# Substitutions in an antibody Fv against an Imm33 domain-containing protein

The target is an immunity protein Imm33 domain-containing protein from Actinomycetes: MSQYVEFIPKAGAAMTTHNVLNGAGRIKWMLRVPPKAPADNGWRIFSEIDTSEYLADTNNFEIVDYNELCGMEPALIGIWDLPIGSDLQMVIDEDGKHIFDTPTGRKIPLEEQYIPPQFRQ

The starting antibody Fv is: VH: QVQLVQSGAEVKKPGASVKVSCKASGYTFTNYYMNWVRQAPRQGLEWMGMIDPENGDTRYAQKFKDRVTMTRDTSTSTVYMELSSLRSEDTAVYYCARGPKGPSRGRLSYWGQGTLVTVSS VL: DIVMTQTPLSLSVTPGQPASISCRSSESLLGPFYTEKLYWYLHKPGQPPQLLIYLISTRASGVPDRFSGSGSGTDFTLKISRVEAEDVGVYYCMQSLEYPLTFGGGTKVEIK

In silico complex, binder last:
């Protein structure tokens, strides 16, 4: 049994693709939509290799605990409380992983990102 | 600072071809799709197709499939739309519009200024 | 192709009064990720189209809160709570569930 880490209290579940979960593709796009169920936090997490045809197939998606996704990709912690309608992409360079607002191309600075309660001052 | 600048207005005779350019700046050219949308006088908006500037892949609306060709030049960050066998009903304003790849592809936040193409005998 | 049908074709509205525009799709726009692929655009005279609402109900940056979108499945509505002179133009719904991307026929909004 893998150890569960709760980065975010009551974070609920997100939807993602098999390519993300099995590591076939790196997380690239993150979209927050209005929740459709009590446990749904609205986050939709996609890999860089997810094509339109792949995303149209219901066999290719999963509902996953958000903290579990954060354990796989810690950058997802920082986007947690961004509002519904957030449309983001992850860019990796020599300085690390960066979150950009897709419509504008603006980098989301660390000061605007969520900090888990256990790391707050 | 995202900017899409299109080539100037054109007057063509029936049976000719027109090639409209759309030069992009202020973002990474290959990271977004470029769509083409037109509006004929007293008509609605009509999607013609799109190109992925990274690899040159295209998708065309069936109505235009046999007459439209979209290309790009990554060295100049420019997309081209060529429409052949022009008819009077092709008189329209032609727009390029940047859309994201992946799940939010319908989010056309940046548009060129439009190019009027007039087809008359 | 998915057909998008808008009603009414035109509205003439007294300034400060509400306006409501309907959009109906020929197929459900509900995708497997609950990312319903419905957008609203405004085309003002002499300008390129501008995005107002994406994903049914989310306002684009800089769009005033008097604009709101709602709906699900095949039925969608754009509301303007108090029409202002700057709101004049033609409003289009659009779907991105599948290619080709398709627009509604448009609703012209004018000030009376």
């Amino acid at each position: 049994m893998s150890q569960y880490v709760e980065f975010i209290p009551k974070a609920g579940a997100a939807m993602t693709t098999h390519n993300v979960l099995n590591g076939a593709g790196r997380i690239k796009w993150m979209l927050r939509v209005p929740p459709k169920a009590p446990a749904d936090n609205g986050w939709r997490i996609f890999s860089e290799i997810d094509t339109s045809e792949y995303l149209a197939d219901t066999n290719n998606f999963e509902i996953v605990d958000y903290n579990e996704l954060c354990g796989m990709e810690p950058a997802l912690i920082g986007i947690w409380d961004l509002p519904i309608g957030s449309d983001l992409q992850m860019v990796i360079d020599e300085d690390g992983k960066h979150i950009f607002d897709t419509p504008t191309g603006r980098k989301i600075p660390l000061e605007e990102q969520y900090i888990p309660p256990q790391f707050r001052q | 600072q995202v900017q899409l600048v299109q080539s100037g207005a054109e007057v063509k005779k029936p049976g000719a071809s027109v090639k409209v350019s759309c030069k992009a700046s202020g973002y990474t050219f290959t990271n977004y799709y470029m769509n083409w949308v037109r509006q004929a006088p007293r008509q609605g908006l009509e999607w013609m197709g799109m190109i992925d500037p990274e690899n040159g892949d295209t998708r065309y609306a069936q109505k235009f499939k046999d007459r439209v060709t979209m290309t790009r030049d990554t060295s100049t960050s420019t997309v081209y739309m060529e429409l052949s066998s022009l008819r009077s009903e092709d008189t329209a304003v032609y727009y390029c519009a940047r859309g994201p790849k992946g799940p939010s592809r319908g989010r056309l936040s940046y548009w060129g200024q439009g190019t009027l193409v007039t087809v008359s005998s | 192709d998915i057909v998008m049908t808008q009603t009414p074709l035109s509205l003439s509205v007294t300034p400060g009064q509400p306006a409501s525009i309907s959009c109906r799709s020929s197929e459900s726009l509900l995708g497997p990720f609950y990312t319903e692929k419905l957008y609203w655009y405004l085309h003002k005279p002499g300008q390129p189209p501008q995005l107002l609402i994406y994903l049914i109900s989310t306002r684009a940056s800089g769009v005033p809160d008097r604009f709101s979108g709602s709906g699900s499945g095949t039925d969608f509505t754009l509301k303007i709570s108090r029409v202002e002179a700057e709101d004049v133009g033609v409003y289009y719904c659009m779907q991105s569930l599948e290619y080709p991307l398709t627009f509604g026929g448009g609703t012209k909004v004018e000030i009376k």

Binder residues are labelled VH or VL, and numbering runs sequentially along each chain. All structures and binding outcomes here are computed predictions, not measurements.

At the start, VL Phe33 in CDR-L1 nestles among target residues including Met15, Phe46 and Phe61, while VL Glu36 pairs with target Lys36. CDR-H3 reaches target Trp29, Asp87 and the loop carrying Thr102 and Pro103. CDR-L2 lies against target Leu31 and Gly85. Each trial modifies the template, meaning the best design so far.

## Trial 1: VH Ser109Asp and VL Thr35Ile

Once VH Ser109Asp and VL Thr35Ile are introduced, the binder is predicted to bind far more tightly. VL Ile35 keeps threonine's contacts with target Leu31 and Arg44, though not Val33, and replacing a hydroxyl with hydrocarbon plausibly suits the leucine. VH residue 109 only grazes target Pro103 in either form. Some packing elsewhere disappears, so the contacts do not readily explain the gain. Both substitutions enter the template and share the credit.

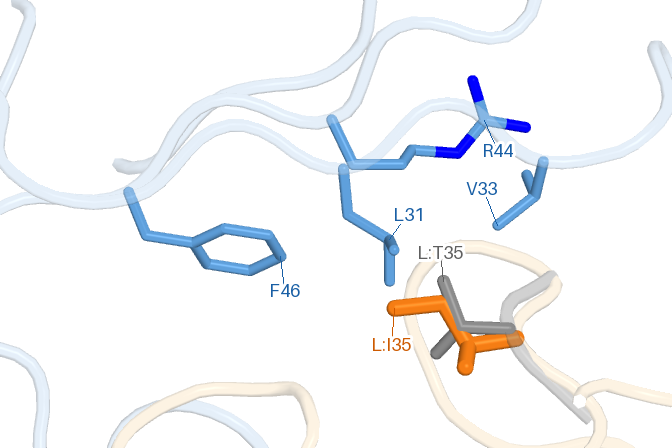
VL Thr35Ile, with the old side chain gray, the new one orange, and target Leu31, Val33, Arg44 and Phe46 blue. Only one of the repeated predictions is pictured each time, with dashes for its possible hydrogen bonds; the text follows the consensus of the predictions, so the two can differ.

## Trial 2: VH Arg107Lys and VL Pro32Ser

Carrying VH Arg107Lys and VL Pro32Ser, the binder is expected to attach far less firmly. In the template, VH Arg107 forms a salt bridge with target Asp87, and VL Pro32 rests on target Ala56. The variant cannot be placed reliably. Lysine lacks arginine's forked hydrogen-bonding group and serine lacks proline's rigidity, so either could be responsible.

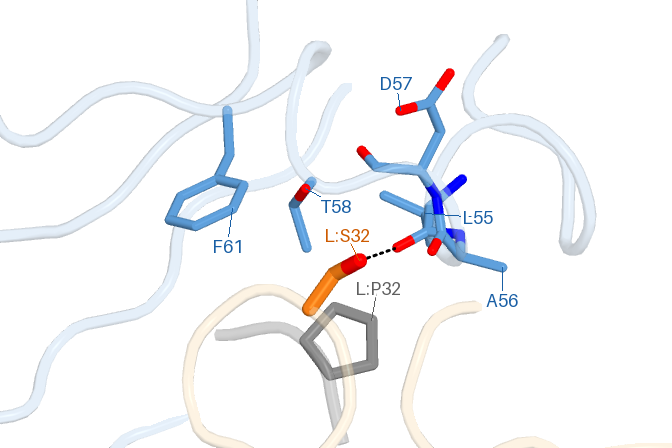
VL Pro32Ser beside target Ala56, Thr58 and Phe61.

## Trial 3: VH Asp57Glu

Benchmarked against the template, VH Asp57Glu ranks about equally for predicted binding. Neither acid makes a lasting target contact from this CDR-H2 position, so the extra methylene probably has little to act on. The template keeps aspartate.

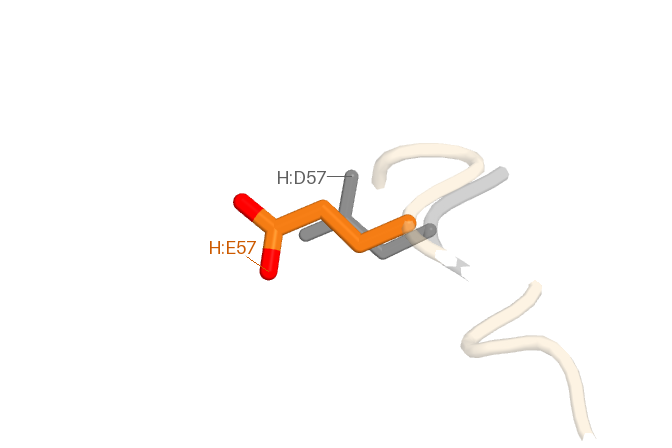
VH Asp57Glu, with no target residue near enough to draw.

## Trial 4: VH Lys101Leu and VL Phe33Trp

With VH Lys101Leu and VL Phe33Trp in place, modelled binding is far looser. VH Lys101 only brushes target Trp29, whereas VL Phe33 is surrounded by target Met15, Thr16, Thr17, Arg44, Phe46, Leu55 and Phe61. Tryptophan may be too bulky for that pocket, but the variant yields no trustworthy complex, and the leucine could also contribute.

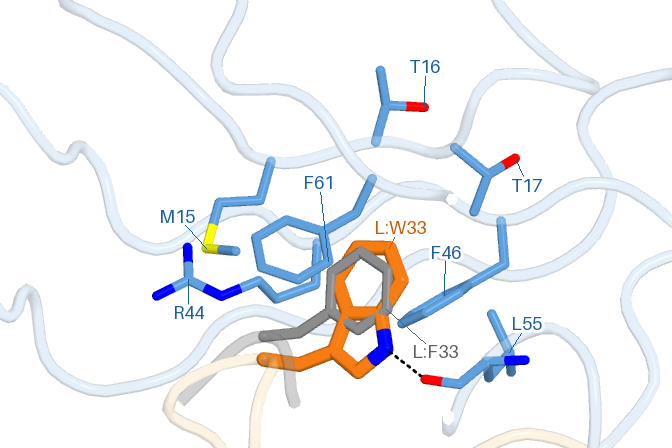
VL Phe33Trp among target Met15, Arg44, Phe46 and Phe61.

## Trial 5: VH Asp109Ser and VL Pro32Thr

Carrying VH Asp109Ser and VL Pro32Thr, the binder is predicted to attach less firmly. VL Thr32 retains proline's contact with target Ala56, adds target Thr58 and hydrogen-bonds to the backbone of target Leu55. VH residue 109 stays marginal, while CDR-H3 gains packing elsewhere. Added contacts thus need not mean a better design: losing proline's stiffness or aspartate's charge may outweigh them.

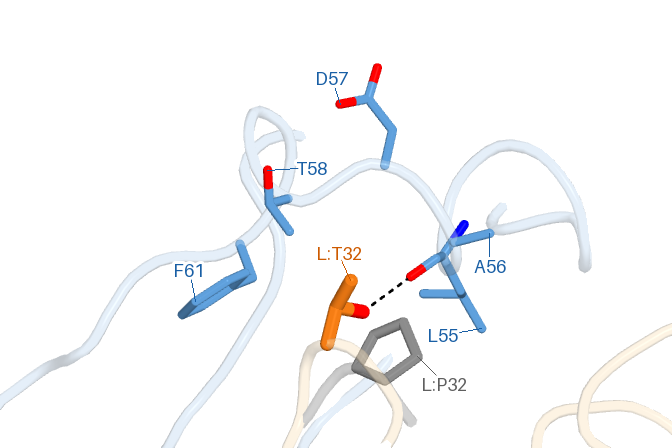
VL Pro32Thr near target Leu55, Ala56 and Thr58.

## Trial 6: VH Arg98Ile and VL Phe33Ile

Against the template, the variant with VH Arg98Ile and VL Phe33Ile ranks about level for computed binding. VL Ile33 loses target Thr16, Thr17 and Leu55 but keeps Met15, Phe46 and Phe61, and its backbone still bonds to target Arg44. VH Ile98 gives up arginine's hydrogen bond to the backbone of target Pro103, and VH Tyr110 supplies one instead, perhaps compensating. Neither substitution is retained.

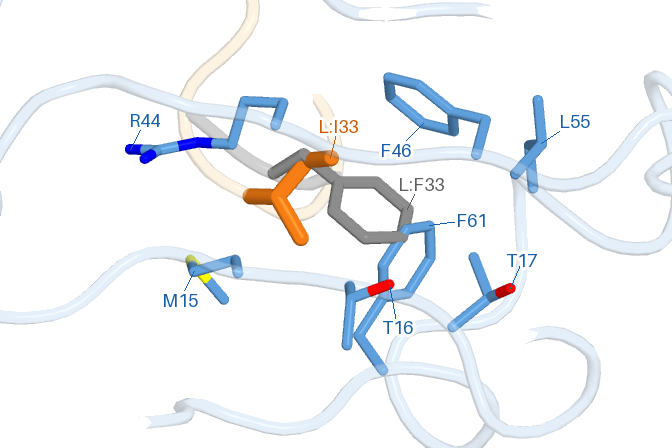
VL Phe33Ile among target Met15, Arg44, Phe46 and Phe61.

## Trial 7: VH Ser104Lys and VL Leu55Gly

Once VH Ser104Lys and VL Leu55Gly are made, the binder is expected to bind far more loosely. In the template, VH Ser104 hydrogen-bonds to target Asp87 and VL Leu55 leans on target Leu31. No dependable arrangement emerges for the variant. Lysine may be too long despite its complementary charge, and glycine removes a hydrophobic side chain entirely.

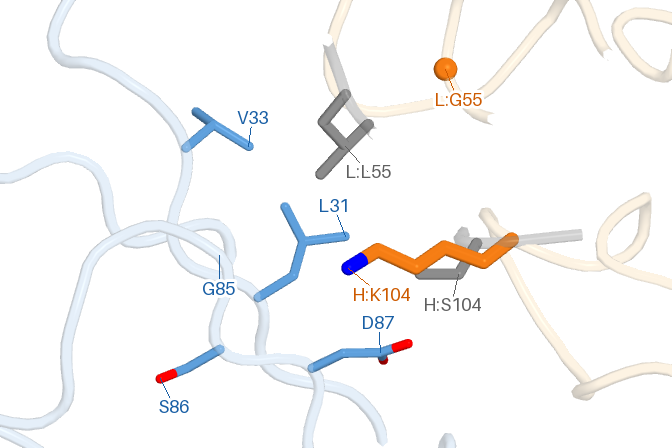
VH Ser104Lys and VL Leu55Gly with target Leu31, Val33 and Asp87.

## Trial 8: VH Pro100Leu

Carrying VH Pro100Leu, the binder is predicted to attach more firmly. The proline in CDR-H3 scarcely reaches target Thr102, whereas leucine settles against target Pro103, probably because its longer nonpolar side chain can cover that ring. Nearby, VH Pro103 gains target Leu31, and VL Leu55 shifts from target Leu31 to Val33. This variant becomes the template.

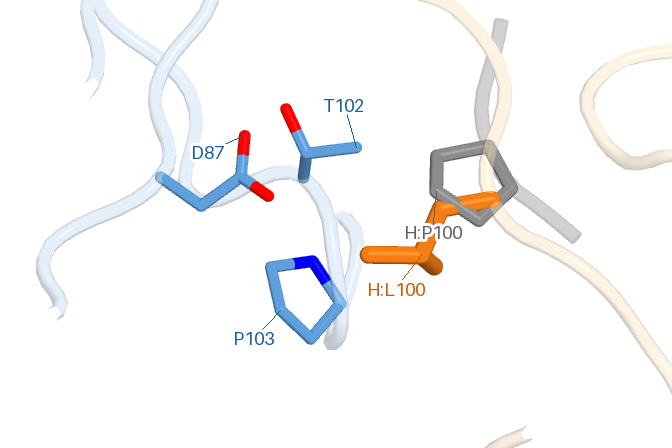
VH Pro100Leu beside target Asp87, Thr102 and Pro103.

## Trial 9: VH Ser104His and VL Leu55Lys

Benchmarked against the new template, VH Ser104His with VL Leu55Lys ranks far lower for predicted binding. The variant's position on the target is uncertain. Histidine may crowd the spot where serine bonds to target Asp87, while lysine would bring a charge to where leucine meets the nonpolar target Val33.

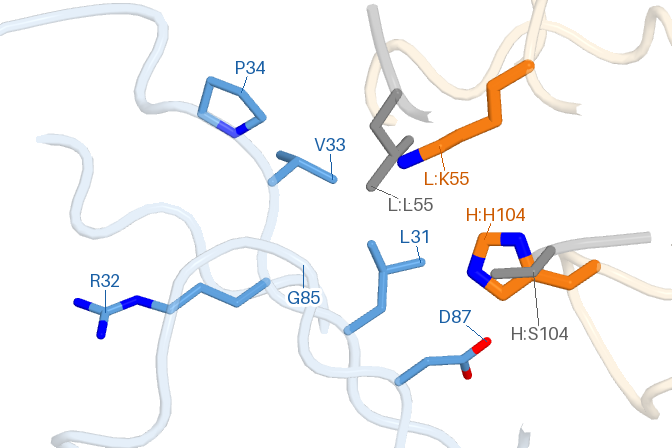
VH Ser104His and VL Leu55Lys with target Val33, Pro34 and Asp87.

## Trial 10: VH Tyr32Asn and VL Tyr54Leu

With VH Tyr32Asn and VL Tyr54Leu installed, computed binding is far looser. VH Tyr32 in CDR-H1 hydrogen-bonds to the backbone of target Thr102, and the framework residue VL Tyr54 to that of target Gly85. Both bonds vanish, presumably because asparagine is too short and leucine has no hydroxyl.

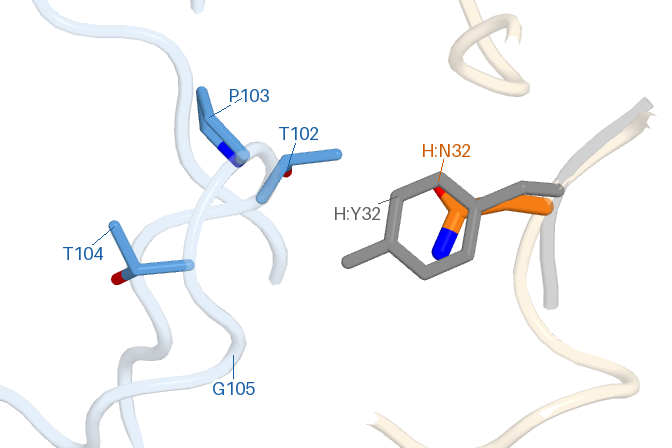
VH Tyr32Asn near target Thr102, Pro103 and Thr104.

## Trial 11: VH Arg107His and VL Glu36Tyr

Carrying VH Arg107His and VL Glu36Tyr, the binder is expected to hold far less firmly. VH His107 touches target Pro103 in place of arginine's salt bridge to Asp87, and VL Tyr36 forfeits the bridge to target Lys36. Lost charge pairing is a likely cause, although VH Pro103 and VL Ile35 also lose packing.

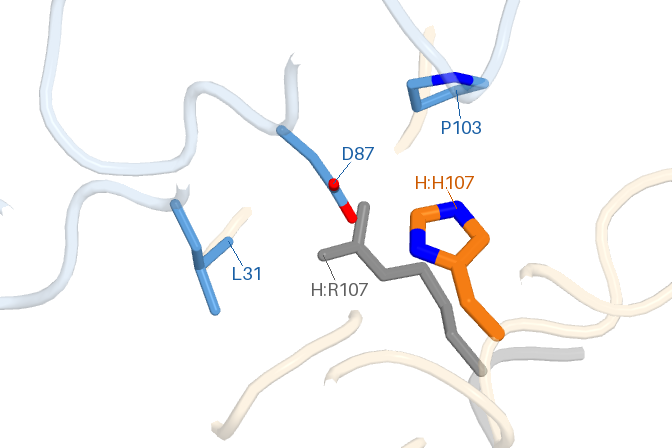
VH Arg107His with target Leu31, Asp87 and Pro103.

## Trial 12: VH Tyr32His

Compared with the template, VH Tyr32His ranks lower for modelled binding. Histidine merely skims target Thr102 and Pro103, without tyrosine's bond to the backbone. An aromatic ring alone appears insufficient, which suggests that the reach of tyrosine's hydroxyl matters.

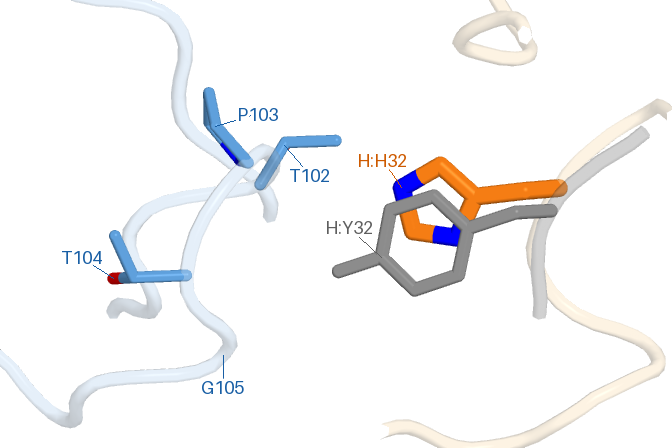
VH Tyr32His near target Thr102 and Pro103.

## Trial 13: VH Arg105Ser and VL Thr58Val

Once VH Arg105Ser and VL Thr58Val are introduced, the binder is predicted to bind more tightly. VH Ser105 drops arginine's hydrogen bond to target Ser52. VL Val58 sits against target Gly85, which threonine only grazes, and VL Leu55 extends to target Pro34. A methyl in place of a hydroxyl may help CDR-L2 settle, though the two effects cannot be separated. Both substitutions join the template.

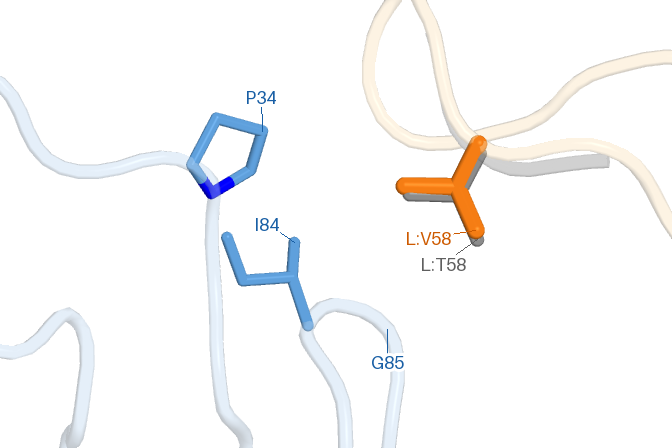
VL Thr58Val beside target Pro34, Ile84 and Gly85.

## Trial 14: VL Leu55Ser

Carrying VL Leu55Ser, the binder is expected to attach far less firmly. The small, polar serine loses leucine's contacts with target Val33 and Pro34. VL Ile35 also parts from target Val33 and Arg44, and VL Tyr54 loses its bond to target Gly85, suggesting that leucine supports its neighbours too.

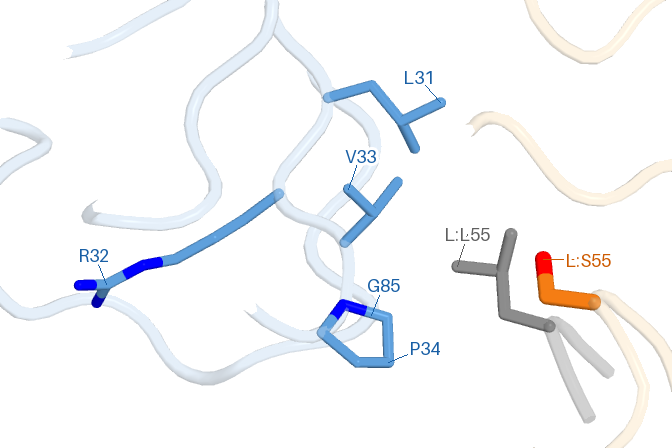
VL Leu55Ser with target Leu31, Val33, Pro34 and Gly85.

## The final design

The best design, from trial 13, combines VH Pro100Leu, Arg105Ser and Ser109Asp with VL Thr35Ile and Thr58Val. It ranks far above the start for predicted binding, and its interface is modelled with confidence.

Its sequence is: VH: QVQLVQSGAEVKKPGASVKVSCKASGYTFTNYYMNWVRQAPRQGLEWMGMIDPENGDTRYAQKFKDRVTMTRDTSTSTVYMELSSLRSEDTAVYYCARGLKGPSSGRLDYWGQGTLVTVSS VL: DIVMTQTPLSLSVTPGQPASISCRSSESLLGPFYIEKLYWYLHKPGQPPQLLIYLISVRASGVPDRFSGSGSGTDFTLKISRVEAEDVGVYYCMQSLEYPLTFGGGTKVEIK

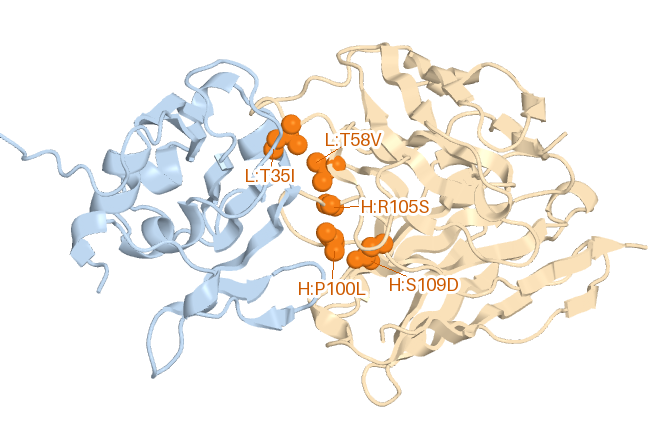
The final complex, with the target pale blue, the binder pale orange and side chains that differ from the start as orange spheres.

## What this target wants from a binder

Single substitutions give the clearest guidance. The predictions favor hydrophobic VL Leu55 against target Val33 and Pro34, VH Leu100 against target Pro103, and VH Tyr32 bonding to the backbone of target Thr102.

Paired substitutions more tentatively favor nonpolar VL Ile35 and Val58, rigid VL Pro32 and acidic VH Asp109. They also support VL Tyr54 at target Gly85, VL Glu36 opposite target Lys36, and small, polar VH Ser104 at target Asp87. VH Arg107 seems worth keeping, although its salt bridge is not among the final contacts. VL residue 33 accepts phenylalanine or, in the pairing tested, isoleucine.

The predictions disfavor a small or polar residue at VL 55 and shorter replacements for VH Tyr32. With less certainty, they also warn against extra bulk at VL 33 or VH 104 and against removing the charges at VL 36 and VH 107.